# Side-chain changes in a minibinder against a dirigent protein

The target was a dirigent protein from Tautonia plasticadhaerens.

Target sequence: MMPFAKPCAALALFLLCSPAPAGDLVRLKADARETAFVPLSFDGRFLVADVYGAGRGSHLGRFTYSSPHVFDLQTGAFTATAVITAANGDVLRMEMVGQLLSDTESISAFRIVGGTGRFLHAAGQGTVDRRDDGAEILIEGSISTVGSGR

Starting binder sequence: MINMKRFYIKAAQFLVEQYKKQKAENPELTAREFMKEVMGDGKEEGLEFERTIEVLKSFAALLPKGSEARKQAVEFVEEISQ

Folding the sequences together gives this model.
């Protein structure tokens, strides 16, 4: 039976189950700011919201993102996807699981699930550290683009 | 215990705004009918319903005294508490 006593257990399981990338991993590093938080529904426990932002990062240049989130406000756990649009218009897609740590901070794990253009077969994983109510978002991890268009 | 007050306040604001929009289109809509739709059947008296009411009261208390927004939030809470 799996231990579910702490809020970080789902995050650890998500990272352990992420697929291995096909090629050499290189560092992915980005910083971003949340620019909008748009609630879409709330049922007393689950808050669904679209989250938008912009930033800069390796492999991405200047980018924007759109990220549907589902927050479980009973536990602070959340899941999300992200569509990250690089300066040249290529899209990188991520899936994320995370945990609210306070009113203004969260930590999440991501995995790269492809994209378009140079990111068509992209793979990789890492973490997102959200601070100061989204004013500072730090993305660190790794990415492989082997087999993608150049 | 994780403090999620900001997230609950965003959720509360959304509910009040959605109710007012829907009532403008359907003046017969009551706050209790709206909350029943949002929360689903059989949950209007459960723990999550009571917690949602508490959050809505907290949200209303944060709005400027005398503001239209505060008046609307207070009226919404009173209607679902009847």
């Amino acid at each position: 039976m799996m231990p579910f006593a702490k809020p970080c257990a789902a995050l650890a399981l998500f990272l352990l189950c992420s697929p291995a990338p096909a090629g050499d991993l290189v560092r992915l590093k980005a910083d971003a700011r949340e620019t909008a938080f748009v609630p879409l529904s709330f049922d007393g426990r689950f808050l669904v919201a679209d989250v938008y932002g912009a930033g800069r990062g390796s492999h991405l240049g200047r980018f924007t993102y759109s990220s549907p989130h589902v927050f479980d406000l009973q536990t602070g756990a959340f899941t999300a996807t992200a569509v990250i649009t690089a300066a040249n218009g290529d899209v990188l897609r991520m899936e994320m699981v995370g945990q609210l740590l306070s009113d203004t901070e969260s930590i999440s794990a991501f995995r790269i699930v492809g994209g378009t253009g140079r990111f068509l077969h992209a793979a990789g994983q890492g973490t997102v550290d959200r601070r100061d109510d989204g004013a500072e978002i730090l993305i660190e991890g790794s990415i492989s683009t082997v087999g993608s268009g150049r | 215990m994780i403090n999620m007050k900001r997230f609950y306040i965003k959720a509360a604001q959304f509910l009040v705004e959605q109710y007012k929009k829907q009532k403008a289109e359907n003046p017969e809509l009551t706050a209790r009918e709206f909350m029943k739709e949002v929360m689903g059947d059989g949950k209007e008296e459960g723990l999550e319903f009571e917690r949602t009411i508490e959050v809505l009261k907290s949200f209303a208390a944060l709005l400027p005294k005398g503001s239209e927004a505060r008046k609307q939030a207070v009226e919404f809470v009173e209607e679902i508490s009847q």

All structures and outcomes described here were computed, not measured in experiments.

## 1. L15Q

Binder L15, in helix 1, rested against target F42. With glutamine in its place, the design ranked far lower than the start. No reliable binding pose was predicted, suggesting that a polar amide was a poor substitute for leucine against this aromatic ring.

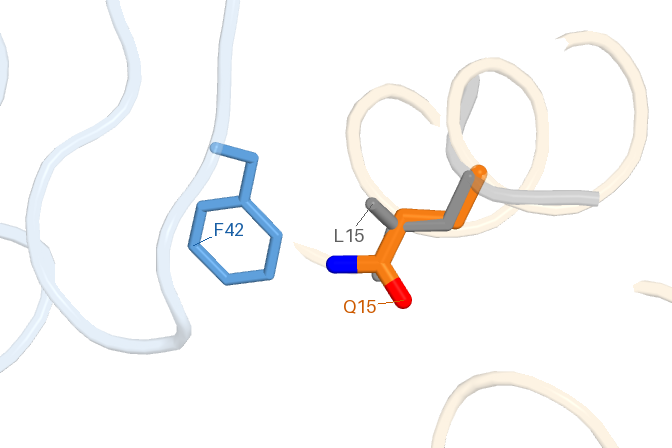
L15Q beside target F42, with the old side chain in gray, the new one in orange and the target residue in blue. Each close-up shows one of several predicted models, with close polar atoms joined by dashes; the text counts only contacts that most of the models share.

## 2. M39F

M39F replaced a helix 2 methionine that only grazed target D43 and G44. The variant ranked lower, and the starting design was retained. Binder F39 and E48 both settled against target G44, so the added contact did not explain the decline.

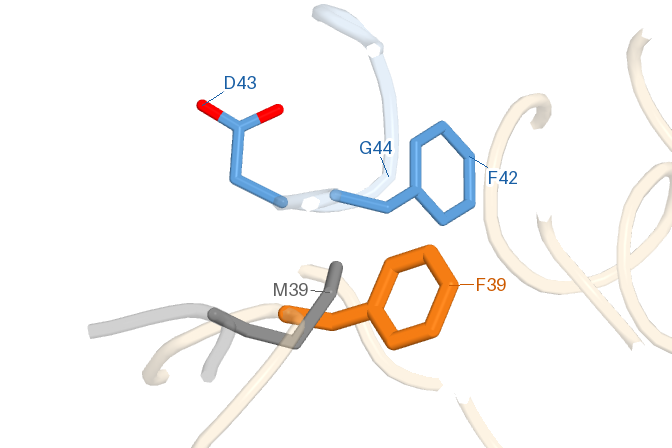
M39F with target F42, D43 and G44.

## 3. F14W

In helix 1, binder F14 lay along target strand residues P39, L40 and S41. Changing it to tryptophan gave a higher-ranking variant, which became the best design so far. W14 kept those contacts, reached target F42 and formed a hydrogen bond to the backbone of target L40. The larger ring and its NH donor, which phenylalanine lacks, probably suited this stretch of strand.

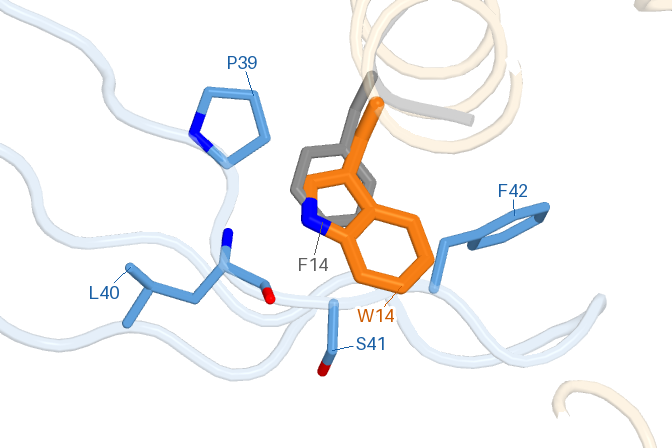
F14W with target P39, L40, S41 and F42.

## 4. F7W

This step enlarged binder F7, a helix 1 residue nestled among target F37, L47, F71, L73 and L100. The result ranked far lower than the best design so far. W7 lost target L47 and L73, met D103 and R130, and hydrogen-bonded to the backbone of S102 and D103. Binder N3 also gained a hydrogen bond to target D103. The new polar contacts apparently could not offset a poorer fit in the hydrophobic cluster.

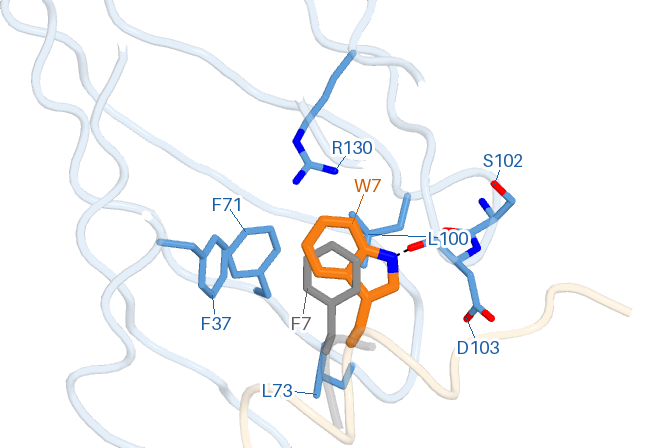
F7W among target F37, F71, L73, L100, S102, D103 and R130.

## 5. F7D

F7D put aspartate in place of the same binder phenylalanine, with its hydrophobic neighbors on the target. The design ranked far lower and could not be placed on the target with confidence. Removing the ring and bringing a charge into a nonpolar site were both likely to be costly.

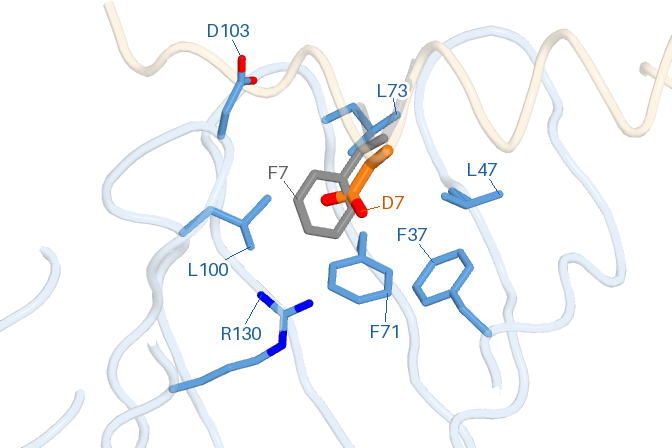
F7D among target F37, L47, F71, L73, L100, D103 and R130.

## 6. Y8Q

Binder Y8, in helix 1, contacted target F42 and L73 and hydrogen-bonded to the L73 backbone. Glutamine here ranked higher and was carried forward with F14W. Q8 only brushed target L73, and binder F7 lost its contact with that residue, while binder R6 gained packing against target D133. The smaller side chain may have let the helix settle differently, but the contacts did not clearly explain the gain.

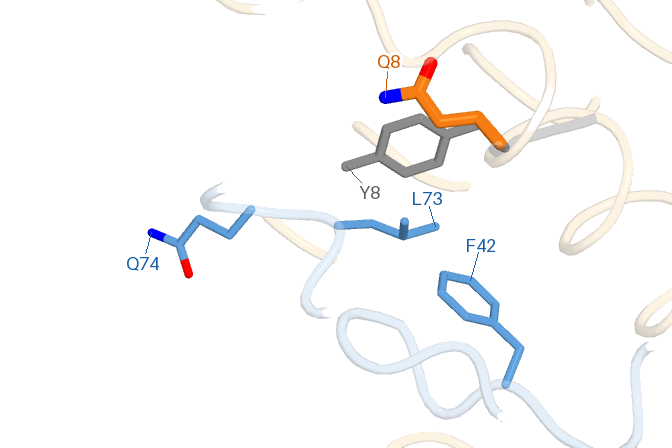
Y8Q with target F42, L73 and Q74.

## 7. N3D+D41Y

Two binder residues changed together: loop residue N3, which lay against target D103 with a backbone-to-backbone hydrogen bond, and D41 in helix 2, which had no consistent target contact. The pair ranked higher, and both changes were kept.

Binder D3 preserved the interactions with target D103 despite their like charges, and binder Y41 lightly touched target D43 and G44. Binder E45 gained packing and a backbone hydrogen bond with target R45, while coming near the negative charge of target D43. Closer engagement of helix 2 may have helped, though neither change could be credited alone.

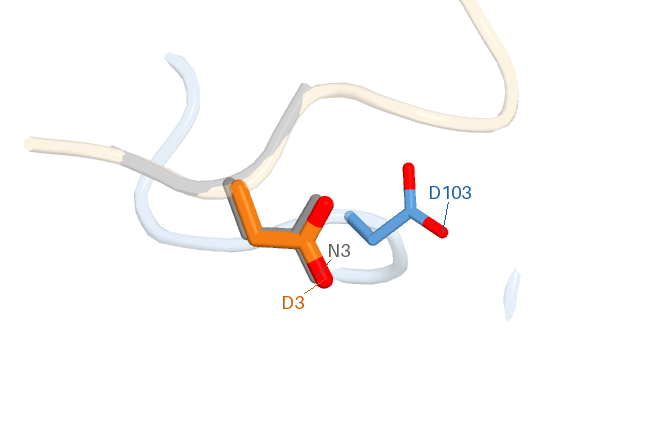
N3D beside target D103.

## 8. W14F

Binder W14, which spanned target P39 through F42 and hydrogen-bonded to the L40 backbone, was returned to phenylalanine. The reversal ranked lower, so tryptophan stayed. F14 touched the same residues, including target F42, but lacked the hydrogen bond. This pointed to the bond as a likely source of tryptophan's advantage.

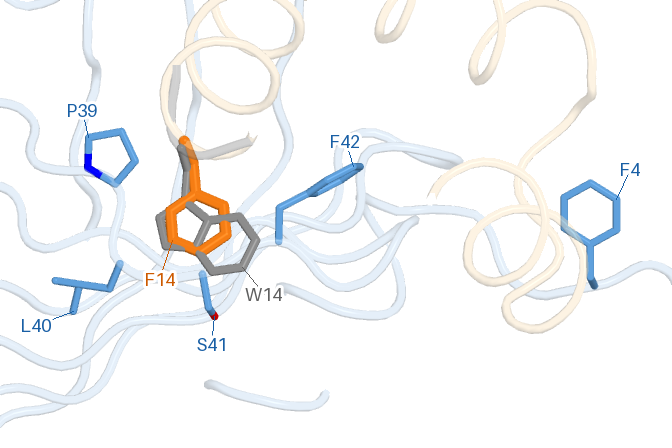
W14F with target F4, P39, L40, S41 and F42.

## 9. K10I

The helix 1 lysine K10 leaned on target F37. Isoleucine at this position ranked far lower, and no dependable complex was predicted. Lysine's long, flexible chain may have lain across the ring in a way that a shorter, β-branched residue could not.

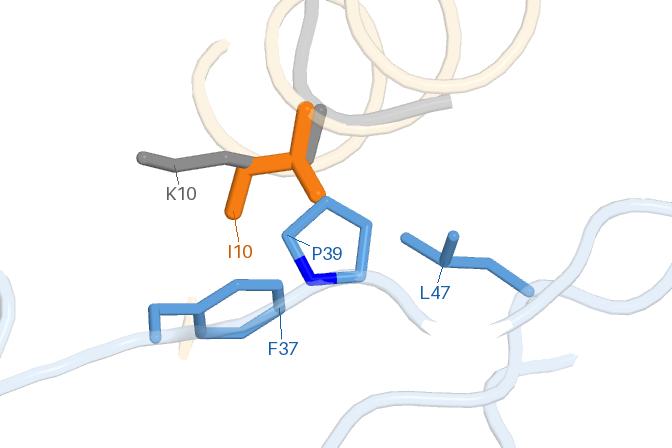
K10I laid onto the earlier design's pose, with target F37, P39 and L47.

## 10. G42D

G42D added an acidic side chain where a helix 2 glycine made glancing contact with target G44. It ranked far lower than the best design so far. The binder's placement became uncertain, possibly because aspartate crowded the target loop or was repelled by its D43.

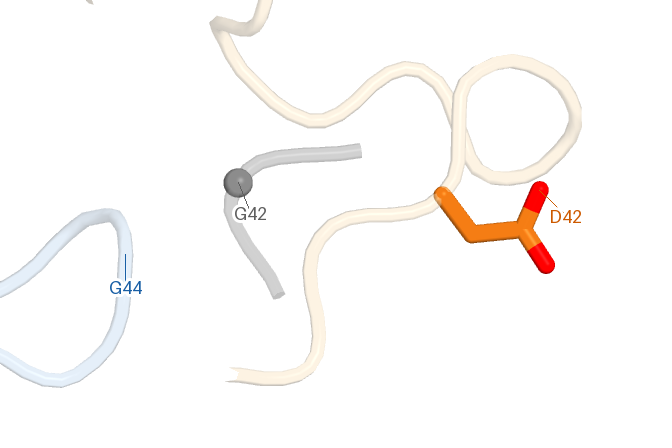
G42D laid onto the earlier design's pose, with target G44.

## 11. E48L

Binder loop residue E48 packed against target Q74 and hydrogen-bonded to it through both backbone and side chain. The leucine variant ranked far lower. L48 merely skimmed target G44 and R45, and binder E45 lost its hold on target R45, although binder M39 gained contact with target G44. Losing the polar link to target Q74 probably unsettled this part of the interface.

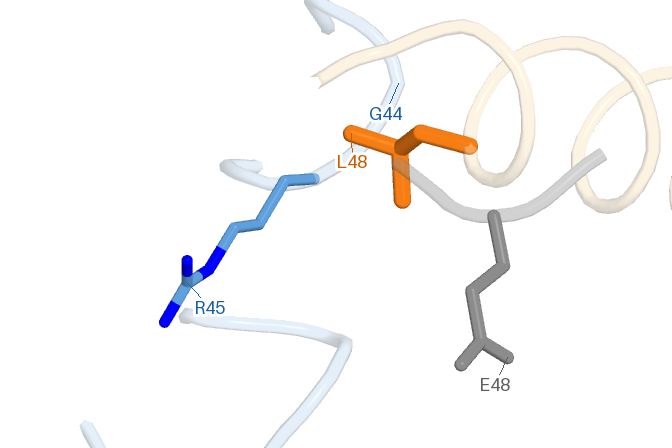
E48L with target G44 and R45, the old binder laid onto the new pose.

## 12. A69D

Binder A69, in helix 4, had no persistent contact with the target. Aspartate there ranked higher and joined the best design so far. D69 made no persistent contact either, leaving the improvement unexplained by the interface.

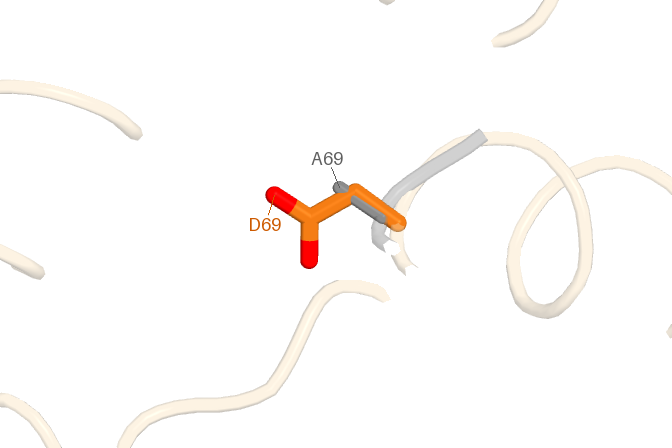
A69D, with no target residue close enough to be drawn.

## 13. K5Y

At the start of helix 1, binder K5 made a backbone hydrogen bond to target D103. Substituting tyrosine left the design ranked far lower. That bond survived, and binder T52 gained one to the backbone of target G44. However, binder E45 lost its packing against target D43, and binder L47 came away from target L73 and Q74. The cost may therefore have arisen indirectly, through a shift in the pose.

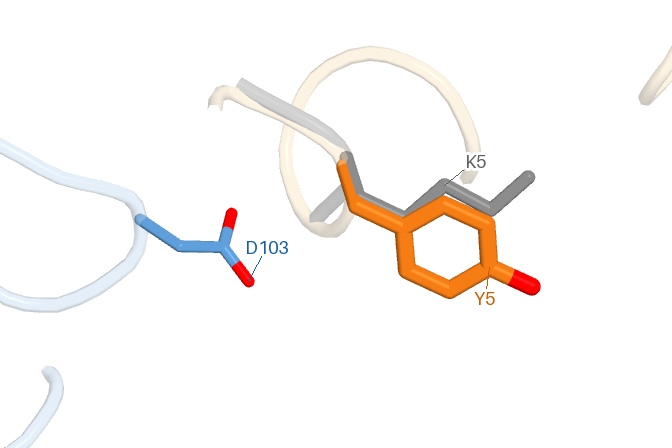
K5Y beside target D103.

## 14. E48L

E48L was applied to the design now carrying A69D, in which binder E48 still lay against target Q74 and hydrogen-bonded to it. The variant ranked lower. L48 had no lasting target contact, and binder E45 lost its packing against target D43 and R45 and its hydrogen bond to R45. A new bond from binder T52 to the backbone of target G44 apparently did not compensate, again suggesting that glutamate anchored the loop.

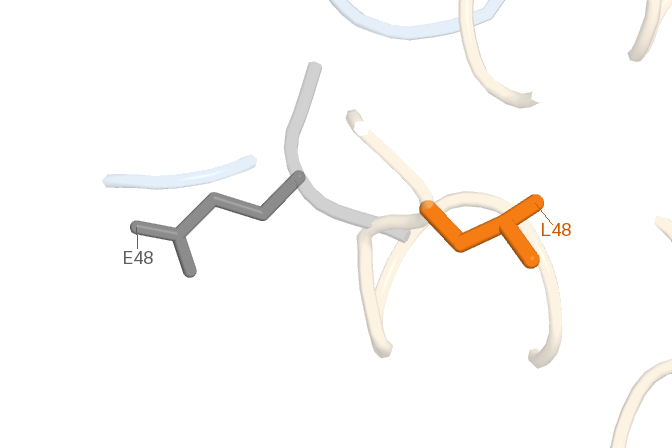
E48L with the old binder laid onto the new pose and no target residue near enough to be drawn.

## 15. Q13F

Binder Q13, in helix 1, made only marginal contact with target P39. With phenylalanine there, the design ranked far lower. No trustworthy pose emerged to show why, although a bulky nonpolar ring may have been ill suited to the edge of the interface.

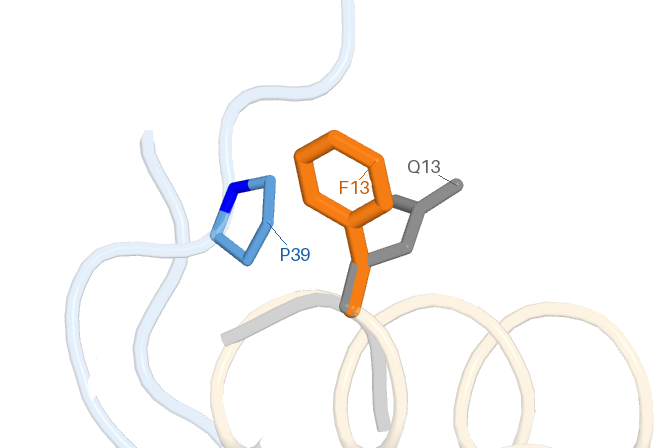
Q13F laid onto the earlier design's pose, with target P39.

## 16. E45Q

In helix 2, binder E45 touched target D43 and R45 and made a backbone hydrogen bond to R45, with its charge close to that of D43. The glutamine variant ranked higher and was adopted. Q45 retained both the packing and the hydrogen bond. A neutral amide of similar size most likely relieved the repulsion while preserving the fit.

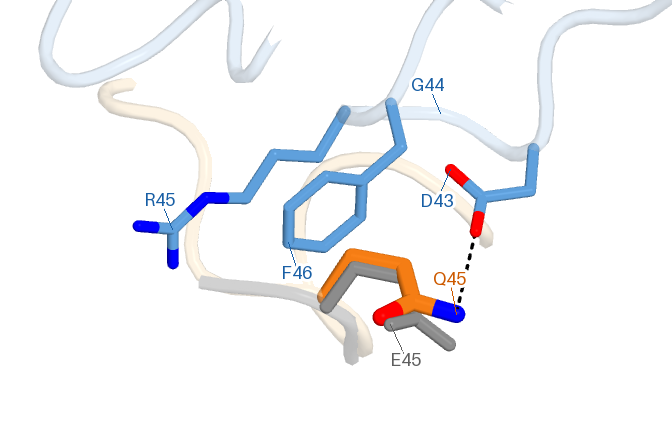
E45Q with target D43, G44, R45 and F46.

## 17. K5H

Histidine replaced binder K5, whose backbone hydrogen-bonded to target D103. The variant ranked about level with the best design so far, and lysine was retained. H5 made the same bond, as tyrosine had. Lysine itself thus seemed dispensable, and tyrosine's penalty may have reflected its larger ring.

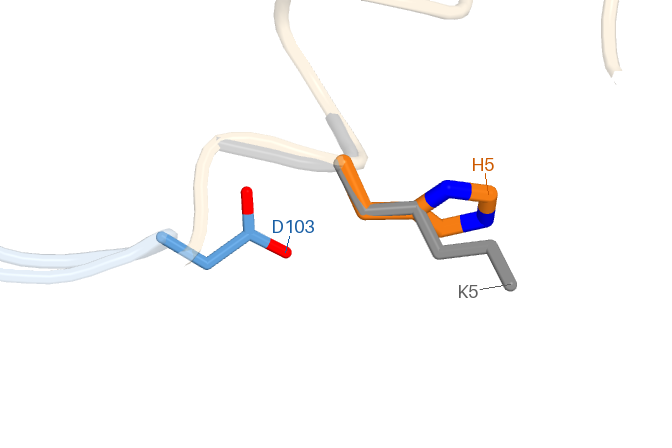
K5H beside target D103.

## The best design and what the predictions favored

The best design overall came from step 16 and carried N3D+Y8Q+F14W+D41Y+E45Q+A69D. It ranked far higher than the start, and its interface was predicted with confidence.

Final binder sequence: MIDMKRFQIKAAQWLVEQYKKQKAENPELTAREFMKEVMGYGKEQGLEFERTIEVLKSFAALLPKGSEDRKQAVEFVEEISQ

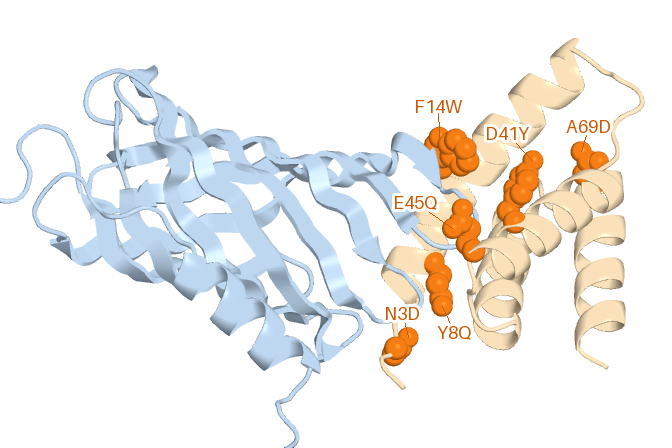
The whole final complex, with the target in pale blue, the binder in pale orange and the side chains that differ from the start as orange spheres.

The predictions favored a helix 1 closely fitted to the target's hydrophobic surface. Binder position 7 did best with phenylalanine, set against target F37, F71 and L100, and position 14 with tryptophan, which combined packing with a hydrogen bond to the backbone of target L40. Nonpolar binder residues A11, L15 and V55 covered target F42, while binder K10 lay against target F37. Binder I2 and M4 added contact with target L100, although they, like A11 and V55, were never varied.

Around this core, the predictions favored polar anchors. Binder positions 3, 5 and 6 held target D103 through backbone hydrogen bonds, and binder R6, also never varied, formed salt bridges with target D103 and D133. Glutamate was preferred at binder position 48, bonded to target Q74, and neutral glutamine at position 45, beside target D43. Glutamine also outranked tyrosine at position 8 despite touching less of the target.

The predictions disfavored aspartate or tryptophan at binder position 7, glutamine at 15, isoleucine at 10, aspartate in place of glycine at 42 and leucine at 48. They also weighed against large aromatic rings at the peripheral positions 5, 13 and 39. Matching each side chain's shape and polarity to its site appeared to matter more than adding contact.